A binder to the type II toxin-antitoxin system PemK/MazF family toxin from Brevibacillus faced a problem of mixed chemistry. The site, formed largely by strands and loops, placed aromatic and aliphatic side chains beside charged residues and exposed backbone, so nonpolar surface had to be covered without depriving polar groups of partners.

Target sequence: MTYEQGSIVLLPFPFSDLEGMEKRPALVLSNADSQEKTGRFICMMITSAMPVNEYDIVIQNWEAAGLLKPSVAKVNRVFTINQELVIKVLGKLEHSDFYTIFQAFFRLFQERSTKSQE

Starting design, a helical minibinder of 63 residues: DQELKNAEIKKLKKELKSGIKQHTKYVIKVIKGEKMTKREEGMLDMTKQFVFSTIAEIELLKQ

The two are predicted to dock like this:
Amino acid sequence: MTYEQGSIVLLPFPFSDLEGMEKRPALVLSNADSQEKTGRFICMMITSAMPVNEYDIVIQNWEAAGLLKPSVAKVNRVFTINQELVIKVLGKLEHSDFYTIFQAFFRLFQERSTKSQE
Amino acid sequence: DQELKNAEIKKLKKELKSGIKQHTKYVIKVIKGEKMTKREEGMLDMTKQFVFSTIAEIELLKQ
């Protein structure tokens, strides 16, 4: 089963000592064609922790996306996950939130200029 | 900033301990030669990624 890009899925991440009971959201990044060909998808971790650096993006419309509390996308924490691990689909990010997060993700692949002080 | 970093490191260390415990569970199945379902193979792989990702996060914050 493929999952729509921009969807929020629930995954069994081991964030605590509780076996199999810790279910955490992740943002689907990869497209359906990649998922069909590999049986896996690329996703980004979502957390309720406070942002620590510029690559922690606050999700503005978290409730509309199906998240239960204010959440942050951790752009630096990207995983390749087997489709079989998805517990359920919570919803989908609104376009503005997805766009902001995806732009931050693209910045990982861009060399930073030192010209910003001109 | 330093206080936020220290709090995050403390949290990540707790998560790392949990991830190691979960990953070890699946590694033990492999060592014992137990047959693993496709889902269990996925969990082995995912918990591995989680452990190494969490280590990397801790090291980044310590710099």
């Amino acid at each position: 089963m493929t999952y729509e890009q921009g969807s929020i899925v629930l995954l069994p991440f081991p964030f605590s000592d509780l076996e199999g009971m810790e279910k955490r959201p992740a943002l689907v990044l990869s497209n359906a064609d990649s998922q069909e060909k590999t049986g896996r998808f690329i996703c980004m971790m979502i957390t309720s922790a406070m942002p620590v650096n510029e690559y922690d993006i606050v999700i503005q419309n978290w409730e509309a996306a199906g998240l239960l509390k204010p959440s942050v996308a951790k752009v630096n924490r990207v995983f390749t996950i087997n489709q079989e691990l998805v517990i359920k689909v919570l919803g989908k990010l609104e376009h503005s939130d997805f766009y902001t997060i995806f732009q931050a993700f693209f910045r990982l692949f861009q060399e930073r200029s030192t010209k910003s002080q001109e | 900033d330093q206080e936020l970093k220290n709090a995050e490191i403390k949290k990540l260390k707790k998560e790392l301990k949990s991830g190691i415990k979960q990953h070890t569970k699946y590694v033990i199945k492999v060592i014992k030669g137990e047959k693993m379902t496709k889902r269990e193979e996925g969990m082995l792989d995912m918990t591995k990624q989680f452990v190494f990702s969490t280590i990397a996060e801790i090291e980044l914050l310590k710099q």

All complexes were modeled, and the structures and binding outcomes were therefore predictions, not measurements. Each mutant was made from, and compared with, the best design so far, termed the reference. Residues belong to the binder unless attributed to the target.

## Mutant 1

E8K in helix 1, with R39P and E57N in helix 2, decreased predicted affinity. The original residues had rested against target V52, L85 and R77, respectively, whereas the mutant could not be placed reliably. Proline may have disturbed the helix, although removing two acidic side chains could also have mattered.

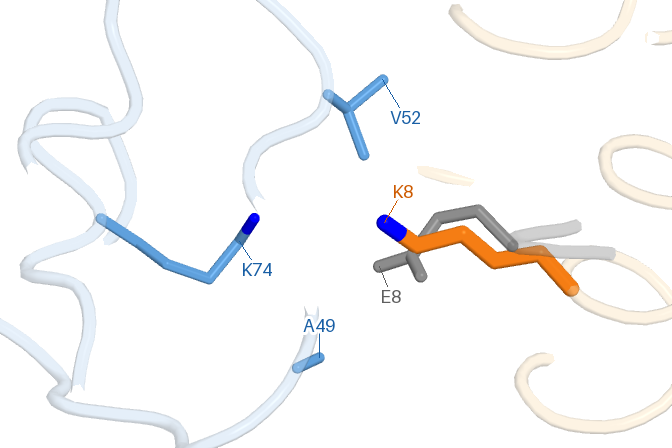
E8K is shown with the old side chain in gray, the new one in orange, and target A49, V52 and K74 in blue. Throughout, dashed lines are the polar contacts of just the one model drawn; the discussion ignores those that don't recur across predictions.

## Mutant 2

With G42A alone, in helix 2, predicted affinity increased. Glycine had only grazed target N82 and L85, while alanine settled against both. Its methyl group probably filled a small gap and may also have steadied the helix. This mutant became the reference.

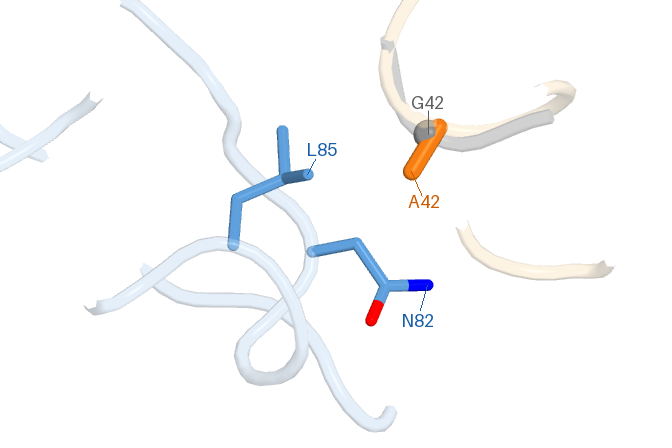
G42A is shown with target N82 and L85.

## Mutant 3

M46L in helix 2 left predicted affinity about the same and was not retained. Leucine preserved methionine's contacts with target P12, F13, I81 and L85 but lost target P14, and L4 parted from target M50. This hydrophobic patch apparently accepted either side chain.

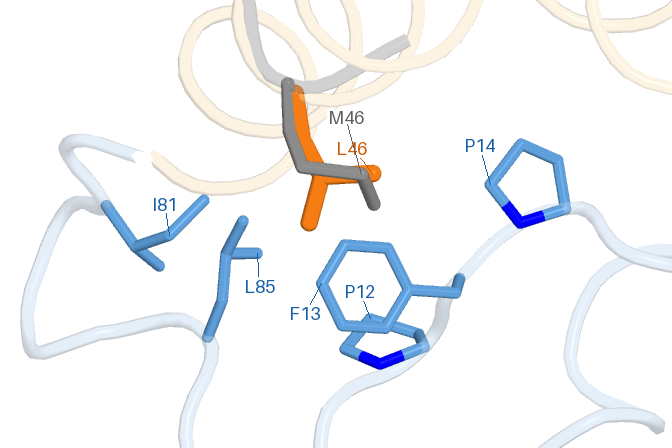
M46L is shown with target P12, F13, P14, I81 and L85.

## Mutant 4

Together, S18A, R39Y and F52P increased predicted affinity, and all three were carried forward. In helix 1, A18 gave up serine's hydrogen bonds to the backbone of target P14, S16 and D17. Y39 exchanged arginine's hydrogen bond to the target E84 backbone for packing against that residue, keeping target L85. Position 52 in helix 2 had no lasting contact before or after. A new salt bridge between E15 and target R24 may have offset the lost bonds, but no edit could be credited individually.

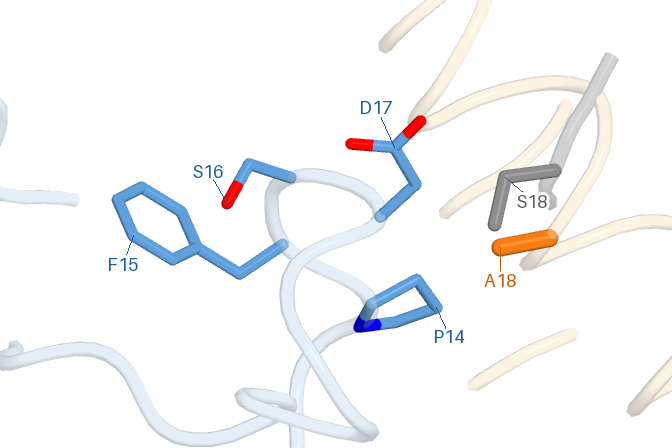
S18A is shown with target P14, F15, S16 and D17.

## Mutant 5

A42W, M46V and F50Y, all in helix 2, sharply decreased predicted affinity. W42 added target E84 to its contacts, and Y50 traded target P14 for F15 and F79. V46, however, lost target F13 and P14 and scarcely reached I81 and L85. Added bulk on either side apparently could not compensate for a shorter central side chain, and may itself have been harmful.

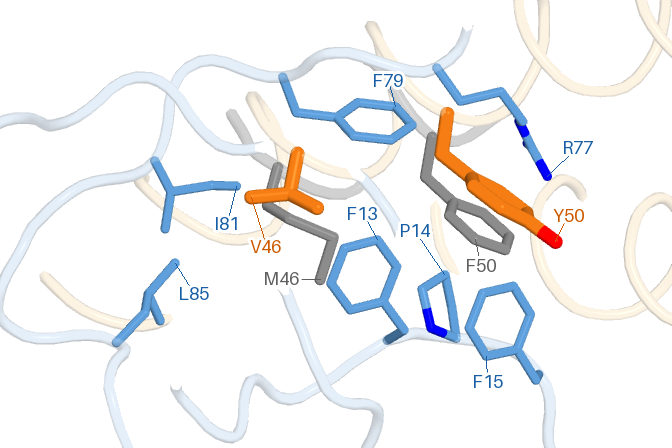
F50Y and M46V are shown with target F13, P14, F15, F79, I81 and L85.

## Mutant 6

Combining G19A, Y39R and M46F decreased predicted affinity. A19 in helix 1 met target F15, and R39 recovered its hydrogen bond to the target E84 backbone. F46 gained target F15 and F79 at the expense of P14, while F50 lost target M45. The rigid ring may have displaced its aromatic neighbor.

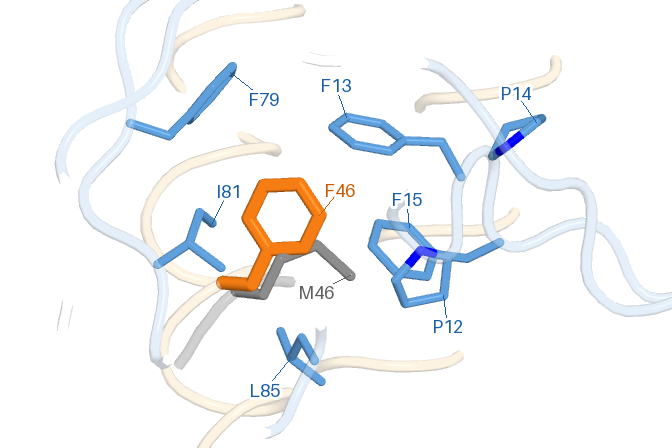
M46F is shown with target F13, P14, F15, F79, I81 and L85.

## Mutant 7

E15R with Q49I produced a large decrease in predicted affinity, and no dependable binding mode emerged. In helix 1, E15 had touched target F15 and paired with target R24. In helix 2, Q49 had lain against target F79 and hydrogen-bonded to the target T80 backbone. Arginine plausibly introduced repulsion, and isoleucine's side chain could not supply that bond.

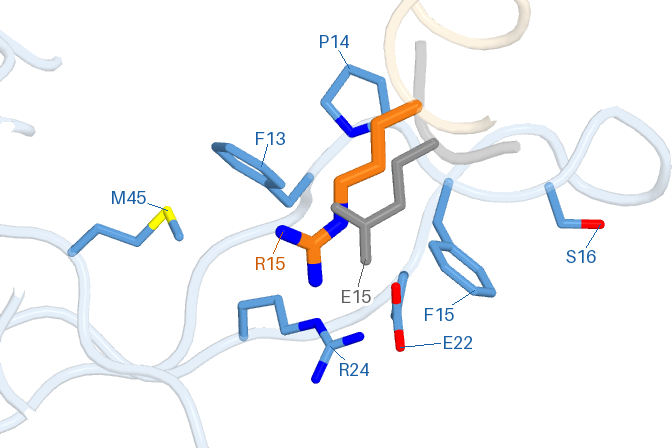
E15R is shown with target F15, E22 and R24.

## Mutant 8

After Q22L in helix 1, predicted affinity was essentially unchanged, and the reference stood. Both side chains merely brushed target P14, so the added hydrophobicity probably buried little surface.

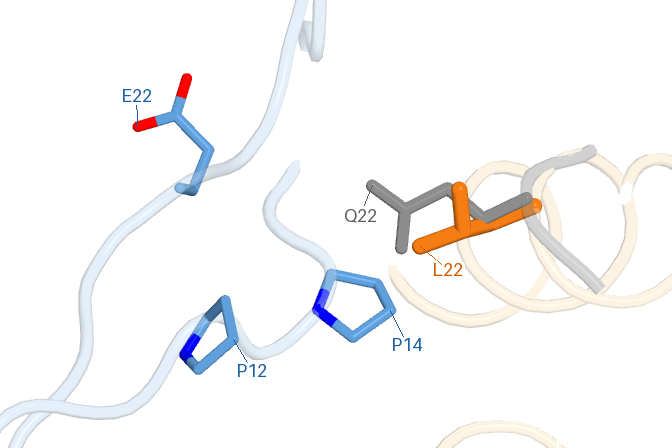
Q22L is shown with target P12, P14 and E22.

## Mutant 9

V30I, A42L and E57D greatly decreased predicted affinity and left the binder's placement uncertain. V30 in helix 1 had made no sustained contact. Leucine may have overfilled the space beside target N82 and L85, while the shorter aspartate may have failed to reach target K74, the salt-bridge partner of E57.

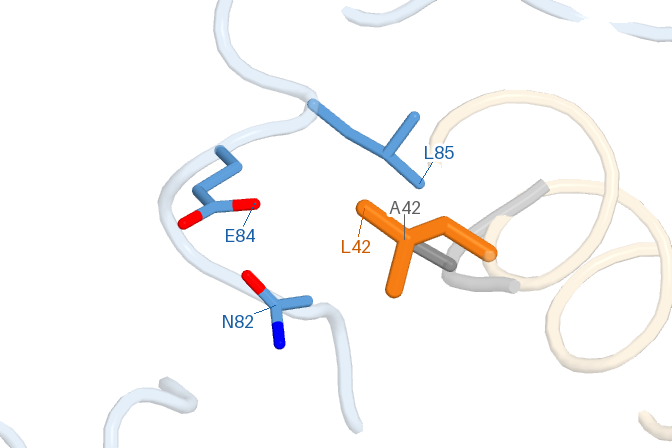
A42L is shown with target N82, E84 and L85.

## Mutant 10

K38R in helix 2 had little effect on predicted affinity and was not kept. Arginine formed a salt bridge with target E84, where lysine had lacked a steady partner, but L4 and L61 lost target M50 and V52, respectively. The gain and losses may have canceled.

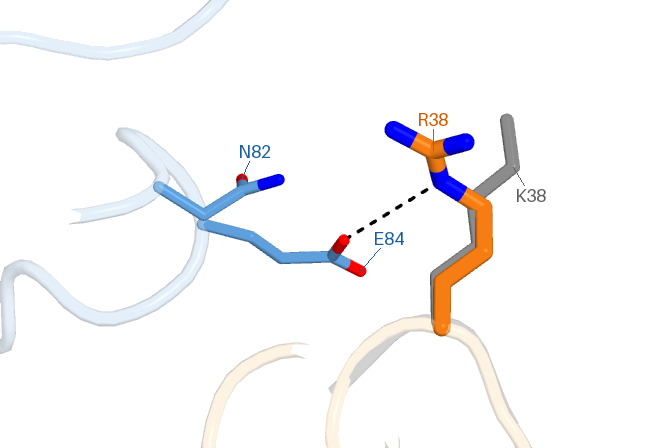
K38R is shown with target N82 and E84.

## Mutant 11

When A42V was paired with F50N, predicted affinity decreased steeply, and the complex could not be modeled with confidence. F50 had covered target F13, P14 and M45, a nonpolar surface poorly suited to a small amide. Branched valine may also have crowded target N82 and L85.

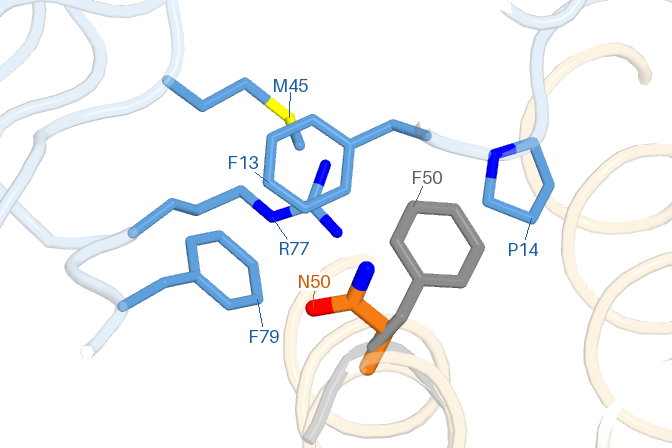
F50N is laid onto the earlier design's pose, with target F13, P14, M45, R77 and F79.

## Mutant 12

K14Y and Q22F, both in helix 1, decreased predicted affinity. Position 14 remained without a steady partner, whereas F22 turned a glancing contact with target P14 into closer packing. These contacts did not explain the decrease.

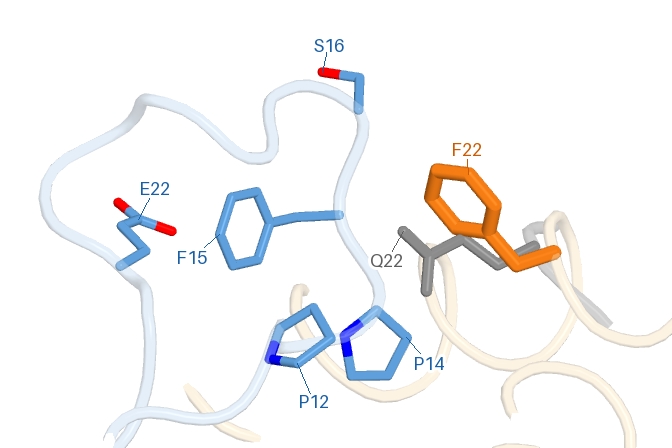
Q22F is shown with target P12, P14 and F15.

## Mutant 13

With E15K and Q49L, predicted affinity decreased markedly, and no reliable pose was found. As in mutant 7, a cation replaced the partner of target R24, and a hydrocarbon replaced the amide bonded to the target T80 backbone. The repetition suggested that at least one of these polar interactions was important, without showing which.

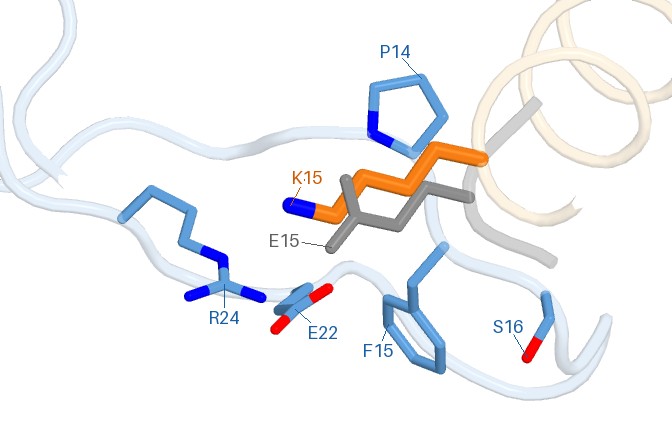
E15K is shown with target F15, E22 and R24.

## Mutant 14

The helix 2 edits D45F, F50I and L60M decreased predicted affinity. F45 leaned on target T80 but forfeited aspartate's salt bridge to target R40. I50 kept target F13 and gained F79 while losing P14 and M45, and position 60 still only skimmed target N53. Either the lost charge pair or the missing ring at position 50 could have been responsible.

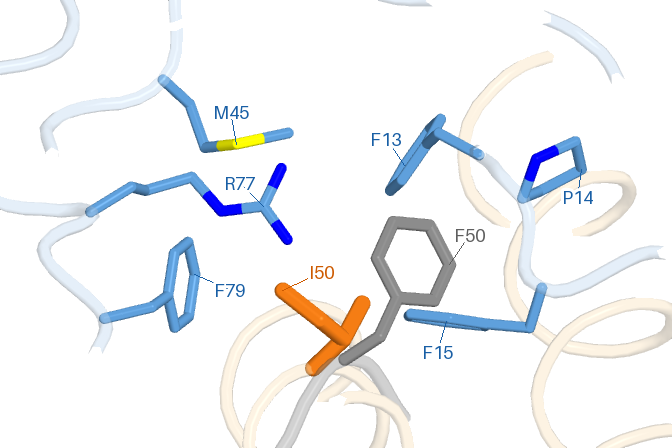
F50I is shown with target F13, P14, M45 and F79.

## Mutant 15

E57L by itself decreased predicted affinity. Leucine stayed against target R77 but lost the salt bridge to target K74, and F50 lost target M45. Although E8 took up the pairing with target K74, this basic patch seemed to prefer a carboxylate at position 57.

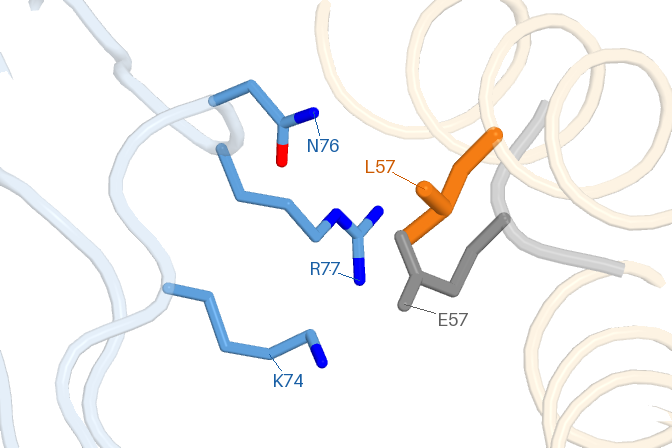
E57L is shown with target K74, N76 and R77.

## Mutant 16

M46R and E57F brought a large decrease in predicted affinity, with no trustworthy model of the complex. Arginine would have placed a charge among target F13, P14, I81 and L85, and phenylalanine could not form a salt bridge with target K74. Both edits were plausibly mismatched to their surroundings.

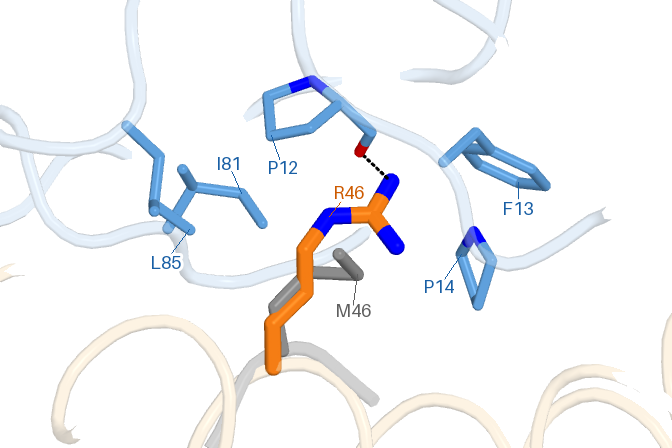
M46R is shown with target P12, F13, P14, I81 and L85.

## Mutant 17

For A42V with L61Q, predicted affinity decreased substantially. V42 still met target N82 and L85, but Q61, near the end of helix 2, loosened leucine's contact with target V52. Y39, M43 and F50 lost target E84, P12 and M45, respectively. Valine may have levered the helix away, although its effect was not isolated.

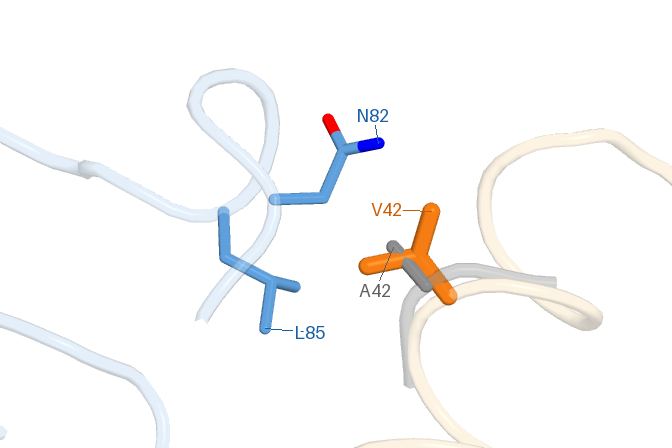
A42V is shown with target N82 and L85.

## Mutant 18

The adjacent edits A18G and G19I decreased predicted affinity. G18 touched target P14, F15 and S16 only lightly. I19 gained packing and a backbone-to-backbone hydrogen bond with target P14, yet F50 lost that proline and M46 lost target F13. The new helix 1 contact may have come at the expense of helix 2.

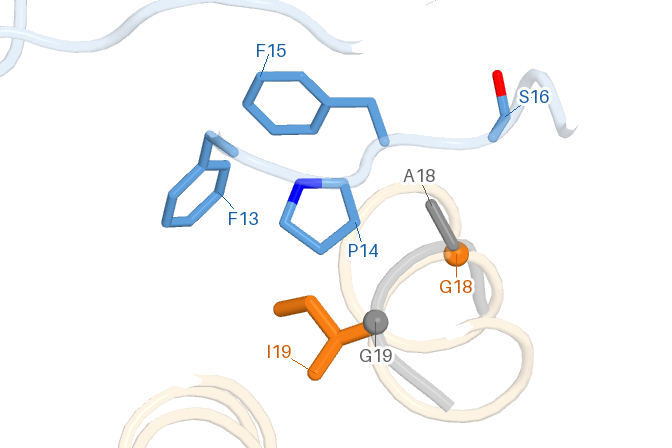
A18G and G19I are shown with target F13, P14, F15 and S16.

## Mutant 19

L44Y and M46L in helix 2 increased predicted affinity, and both were retained. Position 44 made no lasting contact in either form, and L46 kept target F13, I81 and L85 while losing P14. E57 gained hydrogen bonds to target N53 and N76, despite approaching the like-charged target D56. Because M46L had been neutral in mutant 3, tyrosine may have helped indirectly, but the reference had changed since then.

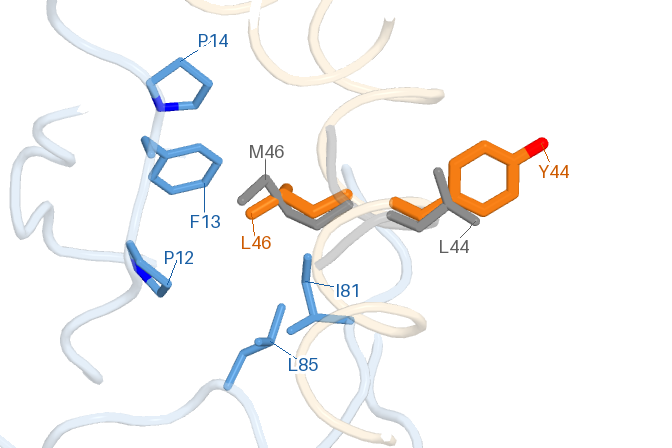
M46L and L44Y are shown with target P12, F13, P14, I81 and L85.

## The resulting interface

Mutant 19 was the best design overall. It carried S18A, R39Y, G42A, L44Y, M46L and F52P, with a confidently modeled interface and a large increase in predicted affinity over the start.

Final sequence: DQELKNAEIKKLKKELKAGIKQHTKYVIKVIKGEKMTKYEEAMYDLTKQFVPSTIAEIELLKQ

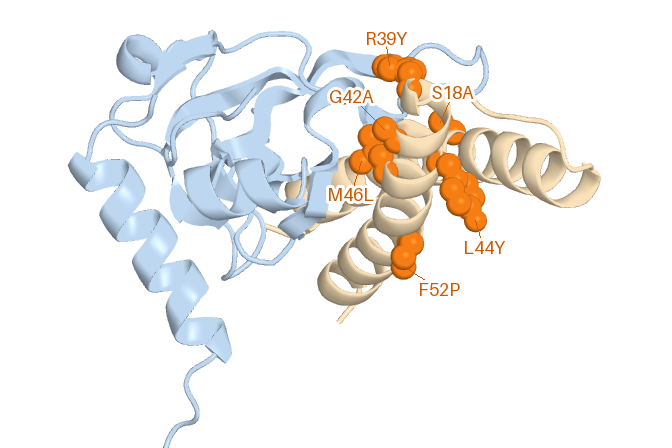
The final complex is shown with the target in pale blue, the binder in pale orange, and side chains differing from the start as orange spheres.

The predictions favored a closely fitted hydrophobic face on helix 2: alanine at 42 against target N82 and L85, leucine or methionine at 46 against target F13, I81 and L85, and phenylalanine at 50 over target F13, P14, M45 and F79. Y39, M43, L60 and L61 extended this face. Around it, the favored designs kept polar partners: E15 for target R24, Q49 for the target T80 backbone and E57 for target K74. S53 and T54, which were never varied, hydrogen-bonded to target R77.

Single edits supported alanine over glycine at 42 and glutamate over leucine at 57. Less certainly, because the edits came in combination, the predictions favored avoiding anything larger than alanine at 42, short, aromatic or charged residues at 46, replacements for F50, and a positive charge at 15 together with a nonpolar residue at 49.